Interviewer: Which surface does the binder cover? The target is a cupin domain-containing protein from Emticicia: MEKVALIRESVKTNKGKRTVIESEFAAGASIPLHYHRKFDKTFEVLEGEIRIWNGNEELVLKAGESATVKKDMVHTYQIGNSKVILKTTLEPGSLCFENAIKVMQGIHKDGEKGDLNTIENNNMVYMAIISKLTDSNFMGEAGATLETFLLSEEGKQVMYVQNELLEKYGEI
The starting design is a 65-residue minibinder: EEEFESDFRILKREGNKYLVERDGKKYLAFLVAFLSSETGSDRYYFKIFNGDQMNFYPVTKKRKR

The predicted pose of the binder on its target:
């Protein structure tokens, strides 16, 4: 499995009980502070080390260790100088999250080809779509920026582009 | 001529879309700006799709020529 996330368990095969993903997180990777409303998220480190802030708690997880971020808990992470292999479990599972993974992999794979003409020009459209599909509710400056975009004229095209991405990259 | 400095090497630009490279791998990156409430000025990032990740990497704005 090289650089491609694997969905190890899907809502389609376990009556919605969980989504289990194994994936590589690149060196230096981070994401703005956010929370999820619909599921708990468990990180299990298979290789490497990840720093996680979960509410008021700061944790450093090493291979064999895990931590759970409960729904509604504001959290983020930071990858250091070396990649990390993670197993991520959502409970309950999320078909939308599974589709978001496929969309992100598709965008990444098409971007590697270097044909930028076929890719959406407005960077906030993709952020809005992925955050909605992953139930990622961003805090602070990122959240405020996204909210402003969604109220703008350009934000009106989000649903249309979302449908296109799901048709192109999603597994029905 | 690059507008921004980053840990990623810029290979190609089209508007706010960038093809970048690090460690022999290519990535689609988008330039995003979030207004800082502390400074009143924008903070810039490359938003990068890497596998199943959408991650944000700080970038530094350069003076244009």
């Amino acid at each position: 499995m090289e650089k491609v996330a694997l969905i190890r368990e899907s809502v389609k095969t376990n009556k919605g009980k969980r989504t289990v993903i194994e994936s590589e997180f690149a060196a230096g990777a981070s994401i703005p502070l956010h929370y999820h409303r619909k599921f708990d998220k468990t990180f299990e480190v298979l290789e490497g080390e990840i720093r996680i802030w979960n509410g008021n708690e700061e944790l450093v997880l090493k291979a064999g260790e895990s931590a759970t971020v409960k729904k509604d808990m504001v959290h983020t992470y930071q990858i250091g100088n070396s990649k990390v292999i993670l197993k991520t479990t959502l409970e309950p599972g999320s078909l939308c999250f599974e589709n978001a993974i496929k969309v992100m992999q598709g965008i990444h794979k098409d971007g590697e080809k270097g044909d930028l003409n076929t890719i959406e020009n407005n960077n906030m459209v993709y952020m809005a779509i992925i955050s909605k599909l992953t139930d990622s509710n961003f805090m602070g400056e990122a959240g405020a920026t996204l909210e402003t975009f969604l109220l703008s004229e350009e934000g009106k095209q989000v649903m249309y582009v979302q449908n296109e991405l799901l048709e192109k990259y999603g597994e029905i | 001529e690059e507008e921004f400095e980053s840990d990623f090497r810029i290979l190609k630009r089209e508007g706010n879309k960038y093809l970048v490279e690090r460690d022999g791998k290519k990535y689609l990156a988008f330039l995003v700006a979030f207004l800082s409430s502390e400074t009143g000025s924008d903070r810039y990032y490359f938003k990068i799709f890497n596998g199943d990740q959408m991650n944000f990497y700080p970038v530094t704005k350069k003076r244009k020529r």

Designer: Its strands lie across the target's helices around M104 and M127 and the loop around S30. Every structure and binding outcome here is a prediction from modelling, not a measurement.

Interviewer: Are the binder mutations K17V, L28Y, F49L and M54V harmful or helpful?

Designer: Very harmful, the prediction suggests. The mutant cannot be placed reliably. K17's hydrogen bonds to the target's L116–N121 stretch may be missed, but no single mutation can be blamed.

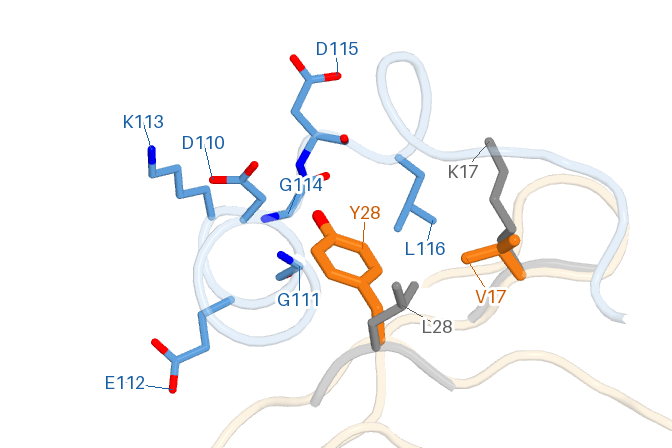
K17V and L28Y overlaid on the earlier pose near target D110–L116, with old side chains gray, new ones orange and target residues blue. In every panel, a dashed line is a polar contact in that particular model; a bond that most other predictions lack is treated as absent in the text.

Interviewer: How does predicted affinity change with E14K, F30L, A33P and L35P?

Designer: It falls steeply, and no dependable pose emerges. Proline lacks the backbone NH used in strand pairing, so the prolines may disrupt the binder's third strand.

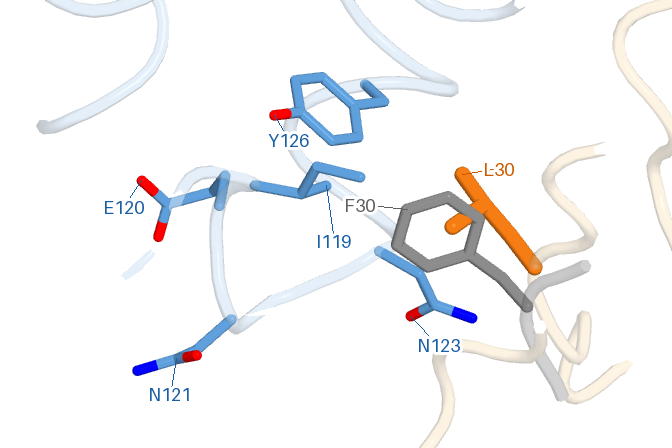
F30L near target N123 and Y126.

Interviewer: Verdict on F49Y with N55S?

Designer: Predicted to be detrimental. Y49 keeps the target's M104 and I107 but loses H108 and Y126. The shorter S55 gives up hydrogen bonds to the target's S30 backbone and Y77, which may contribute.

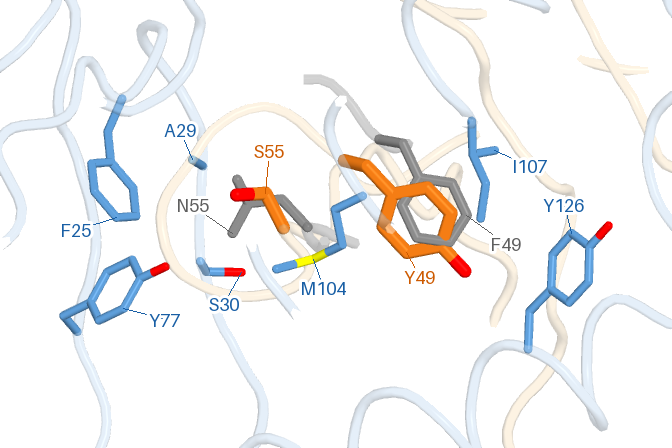
F49Y and N55S near target S30, Y77, M104 and I107.

Interviewer: Briefly, what is the expected effect of S36K with N55L?

Designer: Much weaker binding is expected, with no trustworthy pose. S36 was hydrogen-bonded to the target's E141, and leucine cannot reproduce N55's side-chain hydrogen bonds.

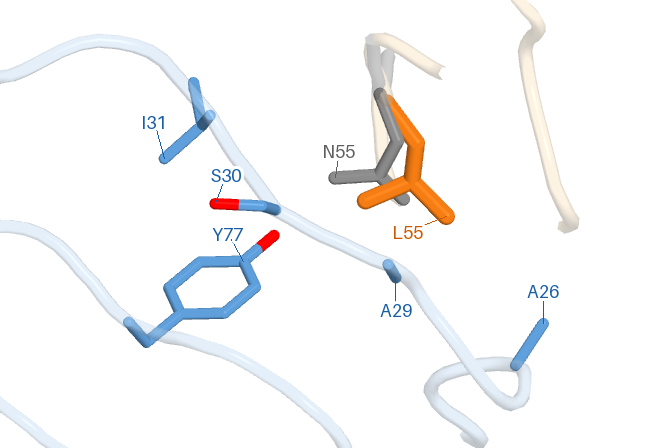
N55L overlaid on the earlier pose near target S30 and Y77.

Interviewer: Do N16Y, S36R, F56M and Y57L improve or worsen binding?

Designer: They worsen predicted binding greatly, leaving the placement uncertain. F56 covered the target's P32 and M127, and Y57 its G28 and A29. Those broad rings may be hard to replace.

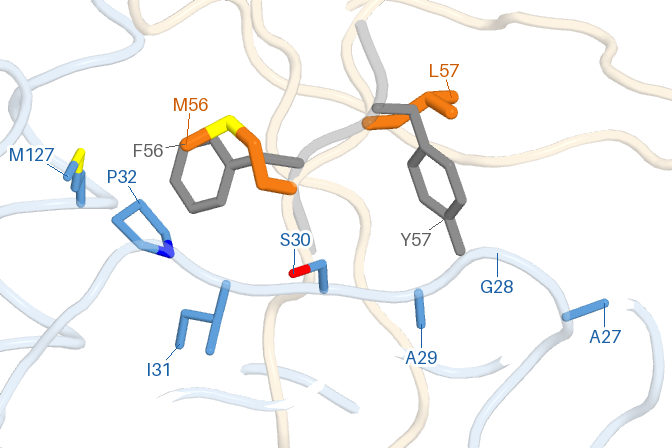
F56M and Y57L overlaid on the earlier pose near target G28, A29, P32 and M127.

Interviewer: Would you expect F34T, S37K, K47N and F49I to bind less well than the best design so far?

Designer: No, better binding is predicted, and all four are kept. N47 hydrogen-bonds to the target's N123, whose backbone K47 bound, and I49 retains M104, I107 and Y126. T34 and K37 lose steady contact, while the binder's K12 gains bonds to the target's G111 and E112 backbone. These contacts don't clearly explain the gain.

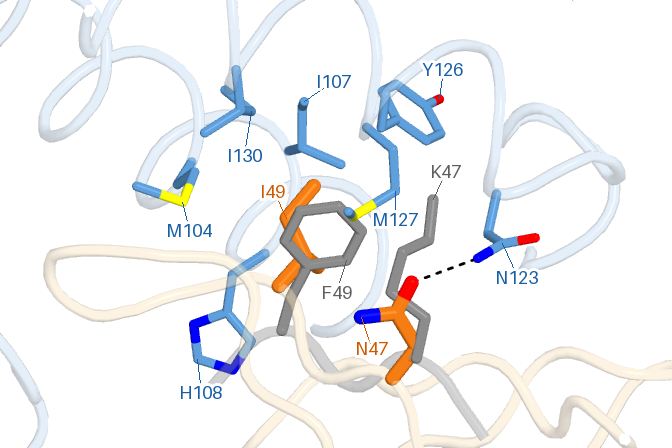
F49I and K47N near target M104, I107, N123 and Y126.

Interviewer: Do L19E, G51N and Q53S hurt or help?

Designer: They are predicted to hurt badly, and the pose is unresolved. L19 rested against the target's E112, so glutamate could bring repulsion. Serine may also be too short for Q53's hydrogen bond to target S136.

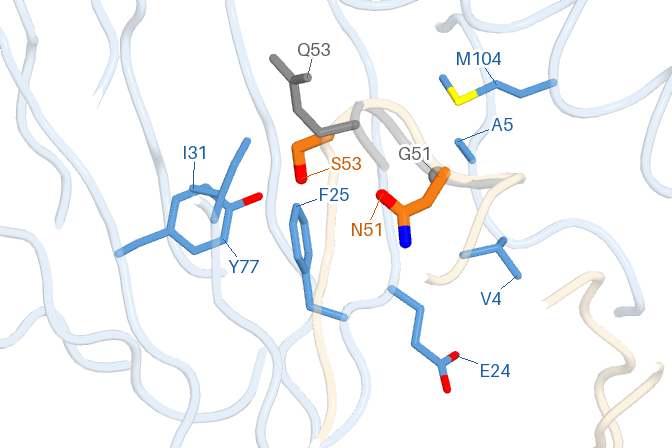
Q53S and G51N overlaid on the earlier pose near target V4, F25 and I31.

Interviewer: Describe the change in affinity with N47M and I49F.

Designer: Predicted affinity rises, and both carry forward. M47 trades the bond to the target's N123 for contact with M127. The restored F49 keeps M104 and I107 and reaches I130 instead of Y126. Larger nonpolar side chains plausibly fill this hydrophobic helical face better.

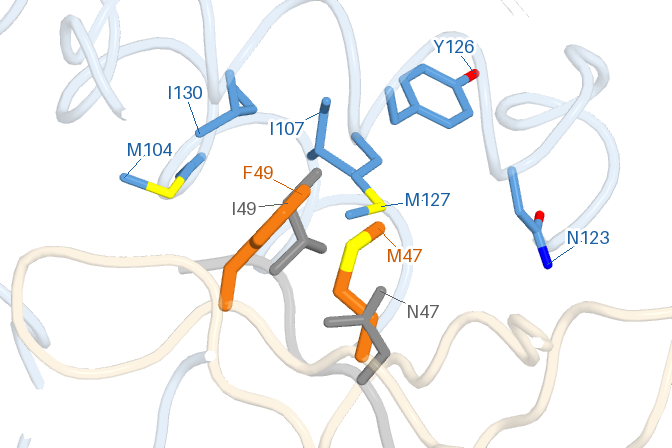
I49F and N47M near target M104, I107, M127 and I130.

Interviewer: Your verdict on K17E, L19G, L31K and F56M?

Designer: Strongly detrimental, as modelled. E17 abandons the target's I119, N121 and N123 for N117. M56 keeps its backbone bond to S30 but loses I31 and M127. K31 preserves its backbone bond, and position 19 had little contact to lose, though glycine could loosen its strand.

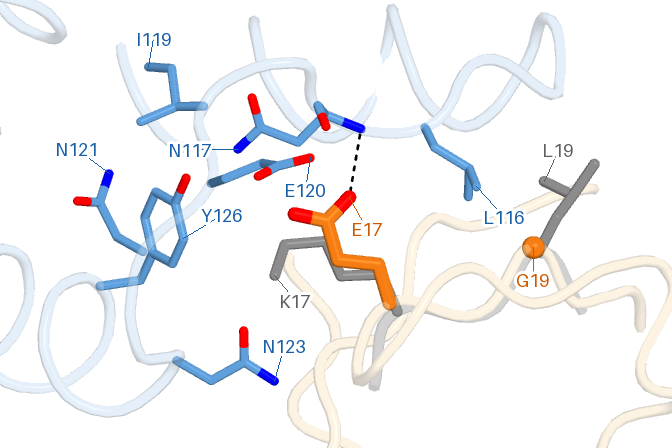
K17E and L19G near target N117, I119, N121 and N123.

Interviewer: What should L35H, S36R, G51L and Q53F do to binding?

Designer: They are expected to diminish it sharply. R36 gains a salt bridge with the target's E141, and H35 a backbone bond to T145. But L51 loses glycine's backbone bond to E24, and F53 leaves I31 and S136 for F97. A new salt bridge doesn't guarantee a better design.

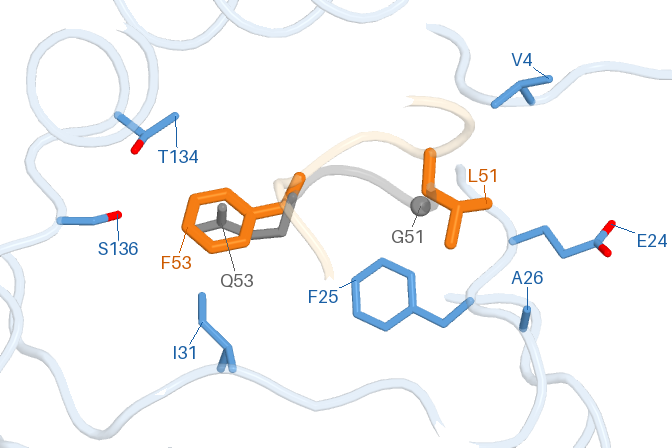
Q53F and G51L near target E24, I31 and S136.

Interviewer: Is binding better or worse with M47V and F49L?

Designer: Far worse, by prediction. V47 still touches the target's M127, but L49 keeps only M104, losing I107 and I130. Hydrophobicity alone seems insufficient here; size and shape probably matter too.

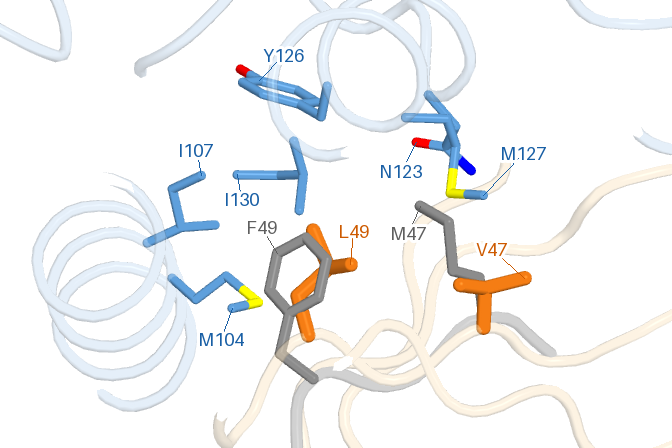
F49L and M47V near target M104, I107, M127 and I130.

Interviewer: Would you anticipate weaker binding from K25V, F30V and M54Q?

Designer: Yes, far weaker binding is predicted, without a credible pose. Valine cannot make K25's salt bridge to the target's E24 and is much smaller than F30. Polar glutamine may also sit poorly where M54 met M127, I130 and F138.

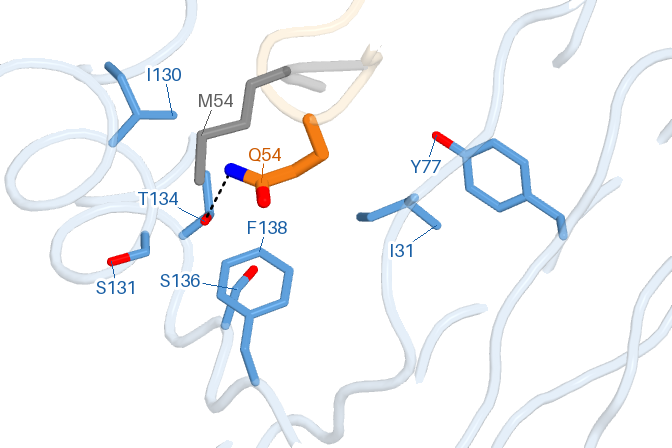
M54Q near target I130, S131 and F138.

Interviewer: Are S36R and Q53R harmful or helpful?

Designer: Harmful, the model suggests. R36 only grazes the target's E141, losing serine's hydrogen bond. R53 adds contact with F25 and Y77, but loses the S136 bond and approaches the target's K41, where like charges may repel.

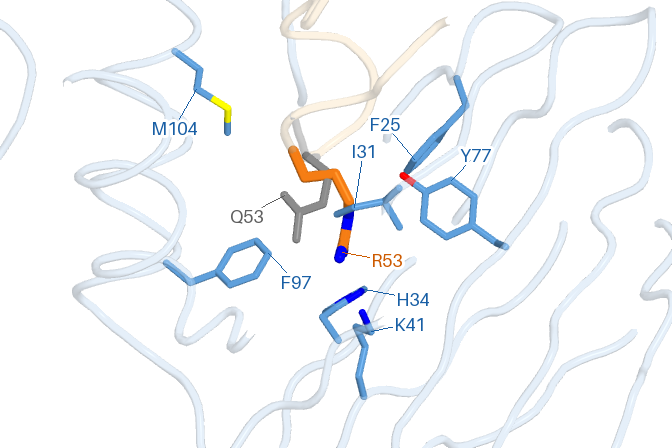
Q53R near target F25, I31, K41 and Y77.

Interviewer: What happens to affinity with E14V, F30L and T34F?

Designer: Predicted affinity rises, so this mutant becomes the best design so far. V14 still meets the target's L116, and L30 keeps N123 and Y126 while losing I107 and I119. The restored F34 adds M127 and A142 to threonine's E141 and T145. That wider coverage may help, though it isn't isolated.

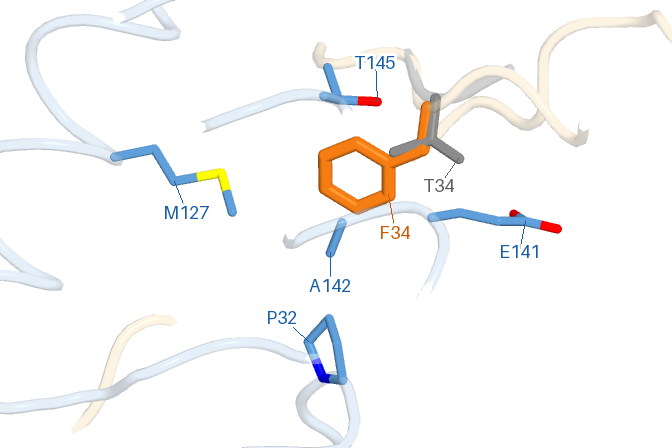
T34F near target M127, E141, A142 and T145.

Interviewer: And the verdict on R22E, L30V, A33E and G51A?

Designer: Predicted to be very detrimental. E22 loses arginine's hydrogen bond to the target's A27 backbone, and V30 loses Y126. A51 touches F25 but loses the backbone bond to E24, as leucine did, suggesting that this turn prefers glycine.

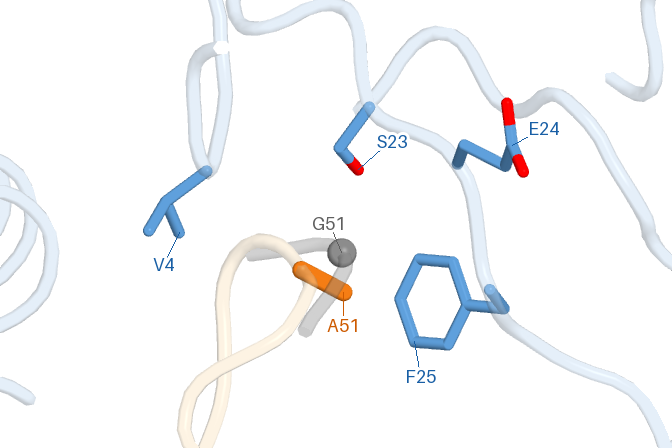
G51A near target E24 and F25.

Interviewer: What effect do you expect from Y18F, F34N and F49I?

Designer: A large drop in predicted binding, with a shifted pose. N34 bonds to the target's E141 and A142 backbone but loses M127 and T145, while I49 swaps I107 and I130 for Y126. Position 18 had little contact. Threonine at 34 and isoleucine at 49 appeared in an earlier improvement, so context probably matters.

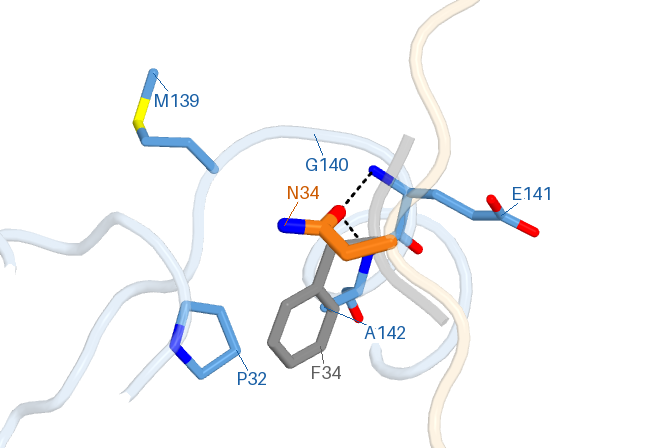
F34N near target E141 and A142, with the old binder overlaid on the new pose.

Interviewer: Which design is best overall?

Designer: The one carrying E14V, F30L, S37K and K47M relative to the start. It has a confidently modelled interface and far better predicted binding: EEEFESDFRILKRVGNKYLVERDGKKYLALLVAFLSKETGSDRYYFMIFNGDQMNFYPVTKKRKR

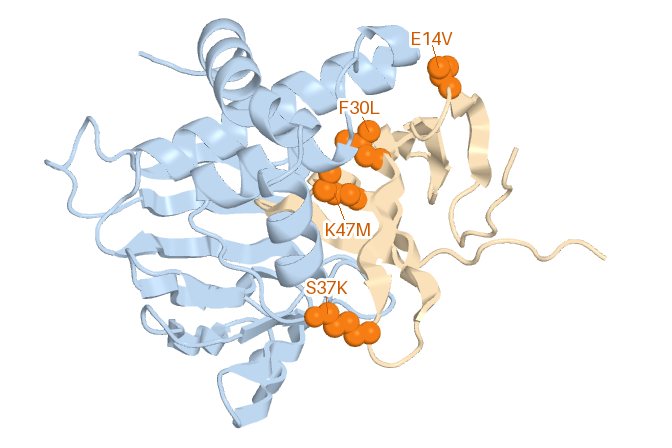
The final complex, with the target pale blue, the binder pale orange and side chains that differ from the start as orange spheres.

Interviewer: What does this target want from a binder?

Designer: The predictions favor large nonpolar side chains against its helices: binder F49 at target M104, I107 and I130, and M47, M54, F34 and F56 around M127. Leucine suffices at binder position 30.

Around that core they favor polar partners: binder K17 for target N121 and N123, R22 for the A27 backbone, K25 for E24, S36 for E141 and N55 for Y77, with G51 and F56 bonding backbone to backbone with E24 and S30.

They argue against strand prolines, replacing G51, shrinking the hydrophobic core and placing positive charge near the target's K41. Since mutations came in groups, each individual preference remains an inference.